# Reading the interface between a minibinder and a DUF2383 protein

The target is a DUF2383 domain-containing protein from Bacteroidota.

Target sequence: MAQNSETIEILNDLILINNDRIAGYEKAEAETQELENDLRAMFRNLADQSRAHVLDLTSHVTHLGGEPATGTMLSGKLYRIWMDIRATFTSDNRRAVLENAEMGEDAAKKAYDEALQSEELPADVRQLILSQYTSIQSAHDTIKTERDRQRDVSKYPLTT

The binder is a helical minibinder of 90 residues.

Starting sequence: PSEEEMRLIGSLLHGVYLFAKAETAEERERIRREGLEAIRASPDFQAYFLEMVDTLAASTAEERREVARILSEPGRTREEFYDFVRRIFN

Folding the sequences together gives this model.
């Protein structure tokens, strides 16, 4: 019916956001230095988290009789090009990668917050979106913490 | 980055904004040529610029308008984009 159409549209918007998140974290992992194994693993795990989000969102779209979205958003593709520019011209690679990741998380949080403002969401869909939103907020906090840990020069064994 | 590099990045973003805002294919082609000329000092920035505008050209008019709206937040003039870039890298 008409109400399913709006719910399907909202779910598909979140599929696109998670596809952008997957692409962003894969790029962040690729741009992270090999010595940063903990950070690379974190990005890989966050990409997997978004893959799980997409599966759950897709299942709901299909059950509502909709066609699941594929691909990423145009703005996300342009943002990943911007990530390359910024990473090339920043002397602190770890900080740049983490700042780019935080900005991407802010975009995802905003998209989920907007979806949750719809009054027409079925209760089960709203609970799914809220659960995913909480997970994204936790990821954002983790990224911010890792960004702030990088300030201690003695953390990298100095070539004395 | 150097002041020259920041100016080139600002010119790149300004050109992408103008391209997204353009209403005709002829205008977009002019902006593409002028954008490449404005950043001719850096083949790397020219490559990034081309990738961005080719992506926009393959998009719908609605998608291009949304990108233009997002980019208007830093400003609409070349100097305003320079100021935005300086804030990011300083």
């Amino acid at each position: 019916m008409a109400q399913n159409s709006e719910t399907i549209e909202i779910l598909n918007d979140l599929i696109l956001i998670n596809n952008d998140r997957i692409a962003g974290y894969e790029k962040a992992e690729a741009e992270t230095q090999e010595l940063e194994n903990d950070l690379r693993a974190m990005f890989r795990n966050l990409a997997d988290q978004s893959r799980a989000h997409v599966l759950d969102l897709t299942s709901h779209v299909t059950h509502l009789g909709g066609e699941p979205a594929t691909g990423t958003m145009l703005s996300g593709k342009l943002y990943r090009i911007w990530m390359d520019i910024r990473a090339t011209f920043t002397s602190d690679n770890r900080r740049a990668v983490l700042e780019n990741a935080e900005m991407g998380e802010d975009a995802a949080k905003k998209a989920y917050d907007e979806a949750l403002q719809s009054e027409e969401l079925p209760a089960d869909v709203r609970q799914l979106i809220l659960s995913q939103y909480t997970s994204i907020q936790s990821a954002h906090d983790t990224i911010k913490t890792e960004r702030d840990r990088q300030r201690d020069v003695s953390k990298y064994p100095l070539t004395t | 980055p150097s002041e020259e590099e920041m100016r080139l990045i600002g010119s790149l973003l300004h050109g992408v904004y103008l391209f997204a805002k353009a209403e005709t294919a002829e205008e977009r082609e002019r902006i593409r040529r002028e954008g490449l000329e404005a950043i001719r000092a850096s083949p790397d920035f020219q490559a990034y610029f081309l990738e961005m505008v080719d992506t926009l050209a393959a998009s719908t008019a609605e998608e291009r308008r949304e990108v233009a709206r997002i980019l208007s937040e830093p400003g609409r003039t070349r100097e305003e984009f320079y100021d935005f870039v300086r804030r990011i890298f300083n």

The site is a mostly helical stretch of the target, from Leu74 to Arg95. It presents the nonpolar side chains of Leu74, Leu78, Ile81, Trp82, Ile85 and Phe89, together with polar ones such as Asp84, Arg86 and Thr88. Both chains have a phenylalanine at position 89, so take care to keep them apart. All structures and outcomes here are computed predictions, not experimental measurements.

Each mutant is built on the running best and compared with it, beginning with the starting design.

## Along the binder's third helix

The first replacement is Thr55Ile, at a threonine that touches target Leu74, Lys77 and Leu78. Predicted affinity for the target improves, and this mutant becomes the running best. Isoleucine meets the same neighbors. It keeps threonine's branched shape but offers hydrocarbon in place of a hydroxyl, which probably suits the leucines better.

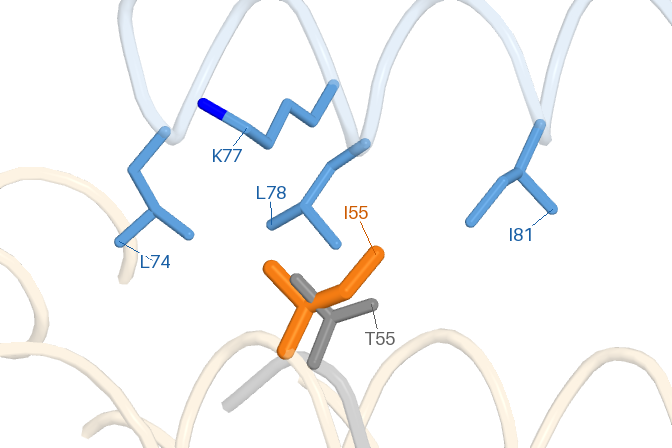
Thr55Ile beside target Leu74, Lys77, Leu78 and Ile81, with the old side chain gray, the new one orange and the target's residues blue. The close-ups each come from a single predicted structure, whose polar contacts are dashed; the description keeps to bonds found in a majority of the models.

Tyr48Gly removes a ring that lies across target Ile81, Asp84 and Ile85. This variant's predicted affinity sinks far below the running best, so tyrosine stays. The mutant cannot be placed on the target with any confidence, leaving no new contacts to read. Glycine gives up a broad packing surface and tends to loosen helices, and either effect could contribute.

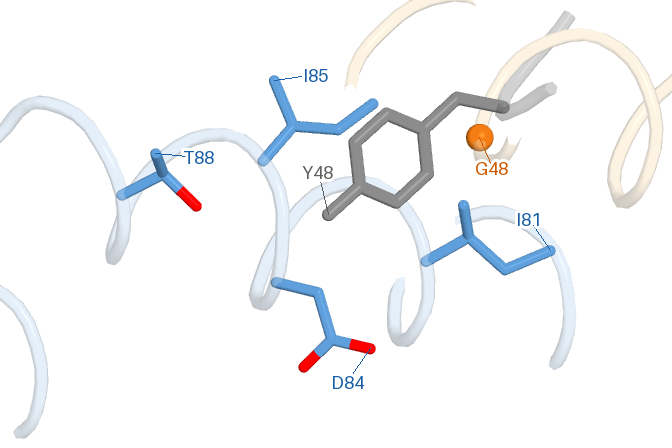
Tyr48Gly with target Ile81, Asp84, Ile85 and Thr88.

Phe45Leu changes a residue that rests against target Phe89. The way I read the prediction, this is a large gain for binding, and it is carried forward. Leucine still meets target Phe89, while the binder's C-terminal end picks up contacts: binder Phe89 reaches target Thr90, and backbone hydrogen bonds join binder Ile88 to target Arg86 and binder Asn90 to target Arg95. Binder Pro1 and Ile55 lose touch with target Phe89 and Lys77, respectively. The smaller side chain may let the whole binder settle more comfortably.

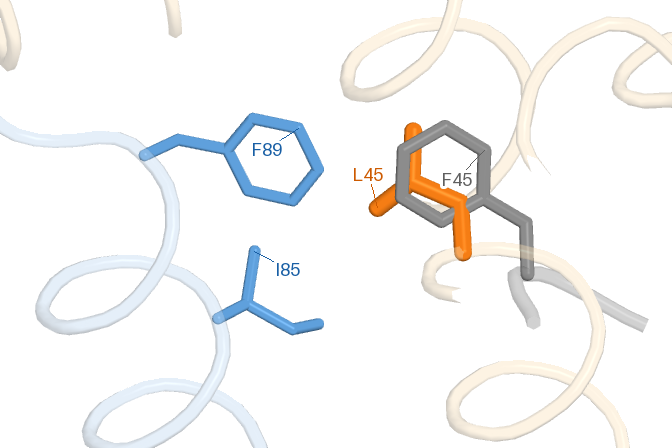
Phe45Leu with target Ile85 and Phe89.

## The fourth and fifth helices and their neighbors

Ile88Val shortens a fifth-helix residue that contacts target Trp82 and Arg86 and makes backbone hydrogen bonds to target Arg86 and Arg95. The replacement has essentially no effect on modelled binding, and isoleucine is kept. Valine preserves everything but the hydrogen bond to Arg86, suggesting that a slightly smaller nonpolar side chain can do the same job.

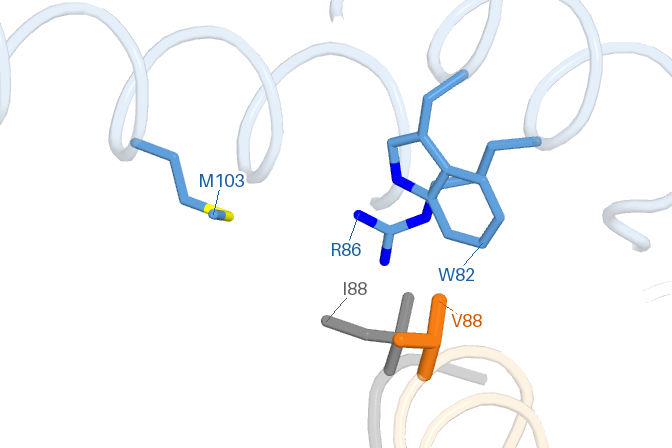
Ile88Val with target Trp82, Arg86 and Met103.

Next, Ile88His puts a polar ring in place of that same isoleucine beside target Trp82 and Arg86. Computed affinity for the target worsens, and the mutant is set aside. Histidine holds only the backbone hydrogen bond to Arg86, losing the packing and the bond to target Arg95. Taken with valine, this suggests that a good nonpolar fit matters more than the Arg86 bond.

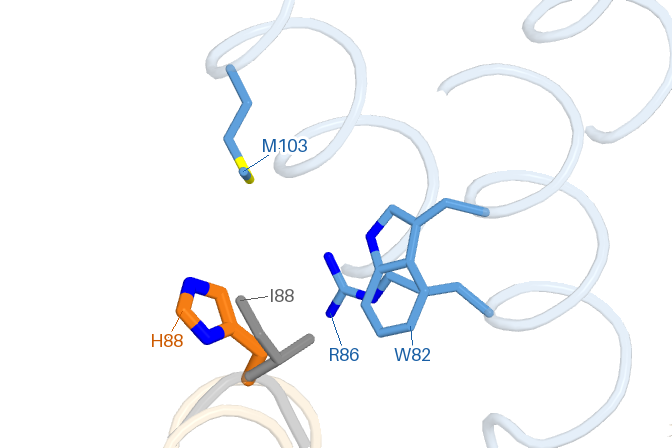
Ile88His with target Trp82, Arg86 and Met103.

Ile70Phe, in the fourth helix, alters a residue that only grazes target Ser75. The variant's affinity is expected to fall below the running best, so it is dropped. Phenylalanine finds no lasting contact with the target, and the interface contacts do not explain the loss.

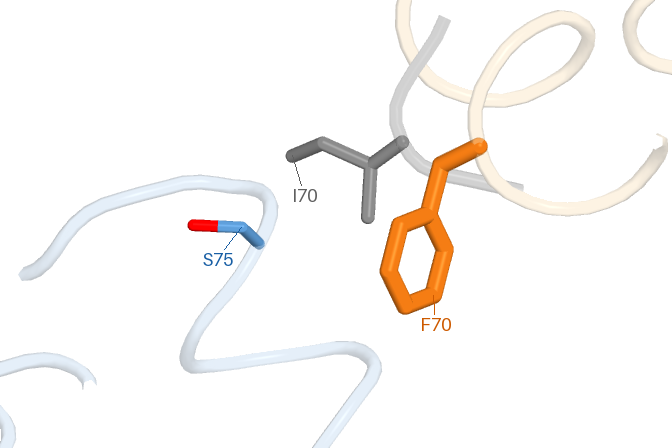
Ile70Phe with target Ser75.

Back in the fifth helix, Phe89Asp replaces the binder ring that sits against target Arg86, Phe89 and Thr90. As I see it, this is a loss for predicted binding, and phenylalanine stays. Aspartate has no steady partner, and the binder shifts. Binder Leu45 now touches target Ile85 and binder Glu63 touches target Leu74, but binder Ile88 loses target Trp82 and its hydrogen bond to target Arg86. A small charged group apparently cannot stand in for the ring, even with an arginine in this patch.

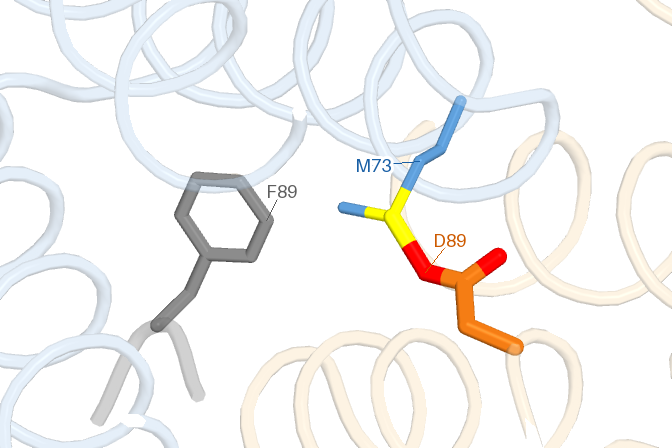
Phe89Asp with target Met73, the old binder laid onto the new pose.

One mutant combines Tyr48Ile and Ile88Gln. In the running best, binder Tyr48 touches target Ile81, Asp84 and Ile85 and hydrogen bonds to target Thr88, while binder Ile88 engages target Trp82, Arg86 and Arg95. The pair greatly weakens predicted binding and is not kept. Ile48 retains only target Ile85, and Gln88 only target Trp82. Binder Leu56 gains target Leu74, but binder Leu12 leaves target Ile85 and binder Asn90 loses its bond to target Arg95. Thinning both patches at once probably explains the drop, though neither replacement can be blamed alone.

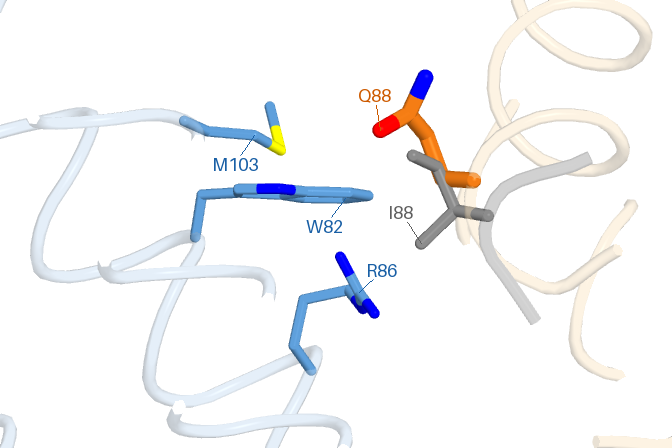
Ile88Gln with target Trp82, Arg86 and Met103.

## Around target Phe89 and Trp82

Glu5Thr and Asp44Val arrive together. Binder Glu5, in the first helix, touches target Phe89, and binder Asp44, in the third, just brushes target Thr88. Predicted affinity for the target improves, and both replacements join the running best. Thr5 keeps the contact with target Phe89, and Val44 now meets that ring too. Trading two carboxylates for uncharged side chains plausibly makes better surroundings for an aromatic group, but the credit belongs to the pair.

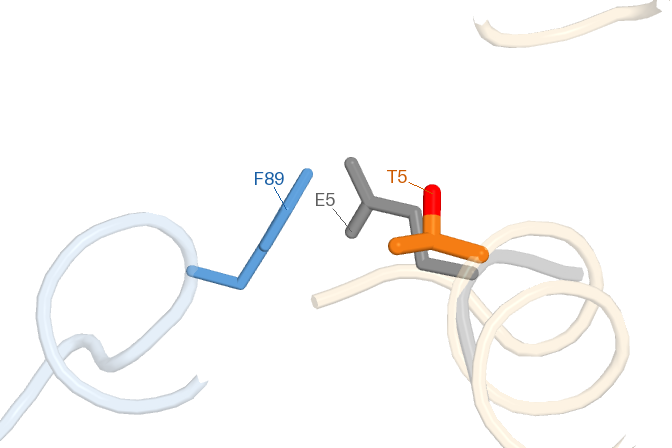
Glu5Thr with target Phe89.

Ile9Trp enlarges a first-helix residue nestled among target Trp82, Ile85 and Phe89. This variant's computed affinity sinks far below the running best, so isoleucine remains. Tryptophan touches Trp82 and Ile85 but misses target Phe89. Binder Phe89 also loses that ring, and binder Ile88 loses both its packing and its hydrogen bond with target Arg86. The bulky indole may wedge the neighboring surfaces apart.

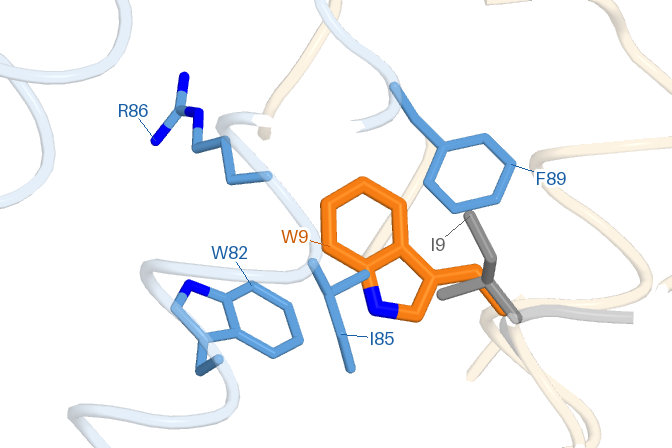
Ile9Trp with target Trp82, Ile85, Arg86 and Phe89.

Ile9Met changes the same isoleucine and comes with Leu56Val, at a leucine that contacts target Leu78. To my eye, the pair is a non-event for predicted binding, and neither is adopted. Met9 keeps target Ile85 and Phe89 but not Trp82, and Val56 still reaches Leu78. Binder Ile55 trades target Leu78 for Lys77, binder Glu63 and Val67 gain target Leu74 and Ser75 respectively, and binder Phe84 loses target Trp82. Flexible methionine may fit where tryptophan cannot, although the two replacements could also offset each other.

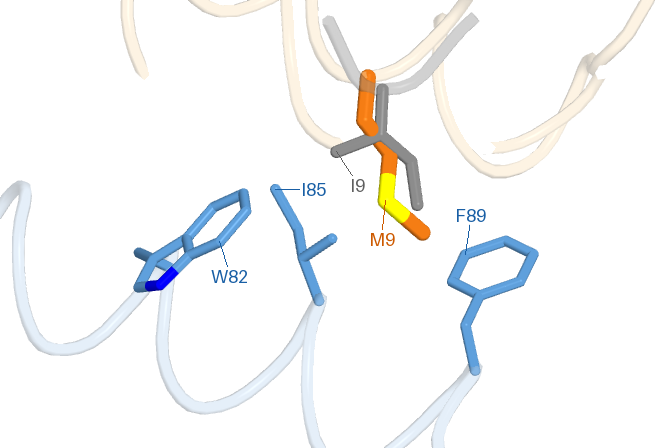
Ile9Met with target Trp82, Ile85 and Phe89.

Tyr48Phe is paired with Phe89Ala. The tyrosine covers target Ile81, Asp84 and Ile85 and bonds to Thr88, while the binder's phenylalanine meets target Arg86, Phe89 and Thr90. Together the replacements weaken modelled binding, and the running best stands. Phe48 keeps Asp84 and Ile85 but loses Ile81 and the hydrogen bond. Ala89 makes only a backbone hydrogen bond to target Arg95. The missing hydroxyl, the missing ring or both could be responsible.

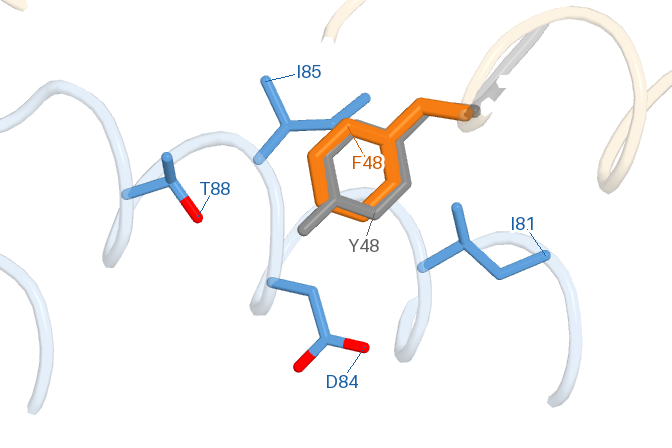
Tyr48Phe with target Ile81, Asp84, Ile85 and Thr88.

Leu13Trp replaces a first-helix leucine that leans on target Trp82. Expected affinity for the target worsens, so leucine is retained. The new tryptophan still touches Trp82, but the packing around it rearranges: binder Ile9 and Phe84 lose that target ring as binder Phe89 gains it. Binder Ile55 also loses target Leu78, while binder Leu56 gains target Leu74. The extra bulk probably disturbs a fit that smaller side chains already provide.

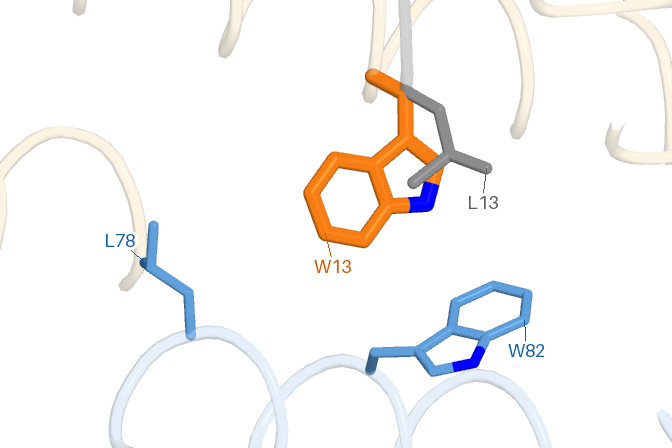
Leu13Trp with target Leu78 and Trp82.

## The C-terminal end and the polar rim

Phe89His puts a smaller, more polar ring at the binder position facing target Arg86, Phe89 and Thr90. The variant's affinity is predicted to drop far below the running best, and it is set aside. Histidine makes no stable target contact, and binder Ile88 comes away from target Trp82 and Arg86. New contacts form from binder Leu56, Glu80 and Phe81 to target Leu74, Met103 and Trp82, respectively, without making up the difference. Aromatic character alone seems insufficient here, which points to phenylalanine's nonpolar surface.

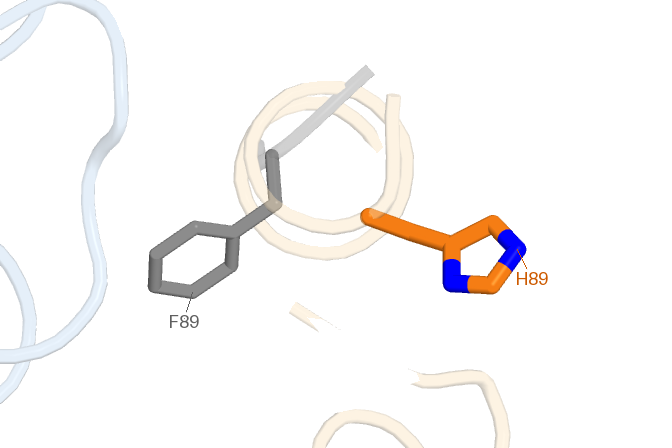
Phe89His with the old binder laid onto the new pose and no target residue near enough to draw.

Glu51Arg reverses the charge of a third-helix residue that touches target Ile81. I read this as a non-event for computed binding, and glutamate stays. Arginine keeps Ile81 and adds a salt bridge to target Asp84, while binder Leu56 gains target Leu74. A salt bridge near solvent often earns little, because both charges are already well served by water, and that may be the case here.

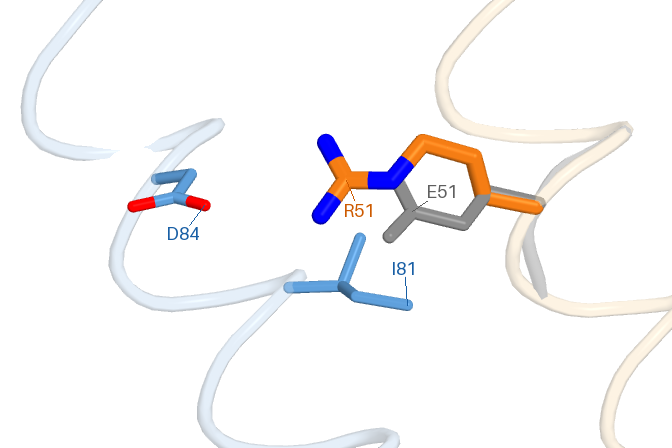
Glu51Arg with target Ile81 and Asp84.

Phe89Ser and Asn90Asp alter the binder's tip, where the ring contacts target Arg86, Phe89 and Thr90 and the asparagine has a backbone hydrogen bond to target Arg95. The pair sharply weakens predicted binding and is not carried forward. Ser89 has no consistent contact, and Asp90 only skims Arg95 despite their opposite charges. Losing the ring is a likely cause, given the other mutants at this position, but the share due to Asn90Asp is unknown.

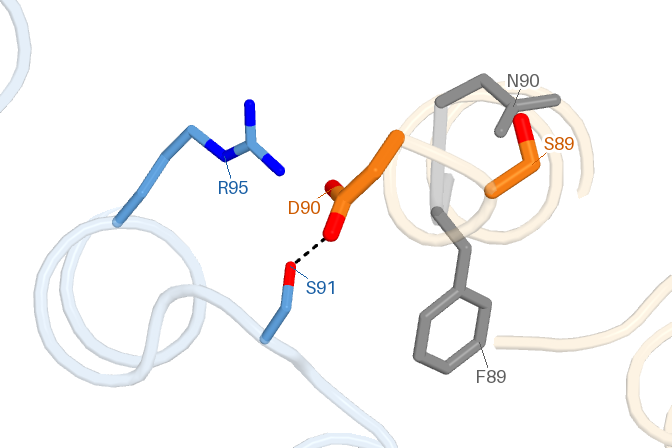
Phe89Ser and Asn90Asp with target Ser91 and Arg95, the old binder laid onto the new pose.

## The interface as a whole

The best design of the series carries Glu5Thr, Asp44Val, Phe45Leu and Thr55Ile. It is predicted to bind far better than the start, and its interface is modelled with confidence.

Final sequence: PSEETMRLIGSLLHGVYLFAKAETAEERERIRREGLEAIRASPVLQAYFLEMVDILAASTAEERREVARILSEPGRTREEFYDFVRRIFN

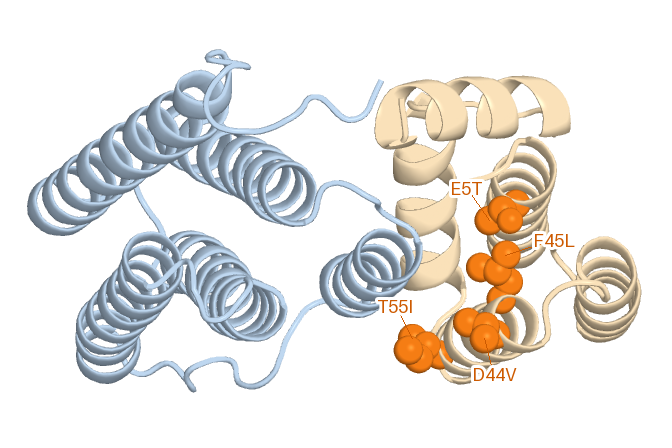
The whole final complex, with the target pale blue, the binder pale orange and the side chains that differ from the start as orange spheres.

The predictions favor a binder that covers the target's nonpolar helical face with medium-sized, largely aliphatic side chains. Binder Met52, Ile55, Leu56 and Val67 gather around target Leu78, with isoleucine preferred to threonine at 55. Binder Ile9, Leu13 and Ile88 meet target Trp82, and valine serves about equally at 88. Around target Phe89, leucine is strongly preferred to phenylalanine at binder position 45, and the uncharged pair Thr5 and Val44 is preferred to two acids.

Two binder rings appear worth preserving: Tyr48, which spans target Ile81, Asp84 and Ile85 and hydrogen bonds to Thr88, and Phe89, which lies against target Arg86, Phe89 and Thr90. Every mutant lacking either is predicted to bind worse, though some carry a second replacement. The predictions also argue against tryptophan at binder positions 9 and 13, phenylalanine at 70 and histidine at 88, and they show no clear reward for a salt bridge from 51. What they favor is nonpolar packing sized to the space available.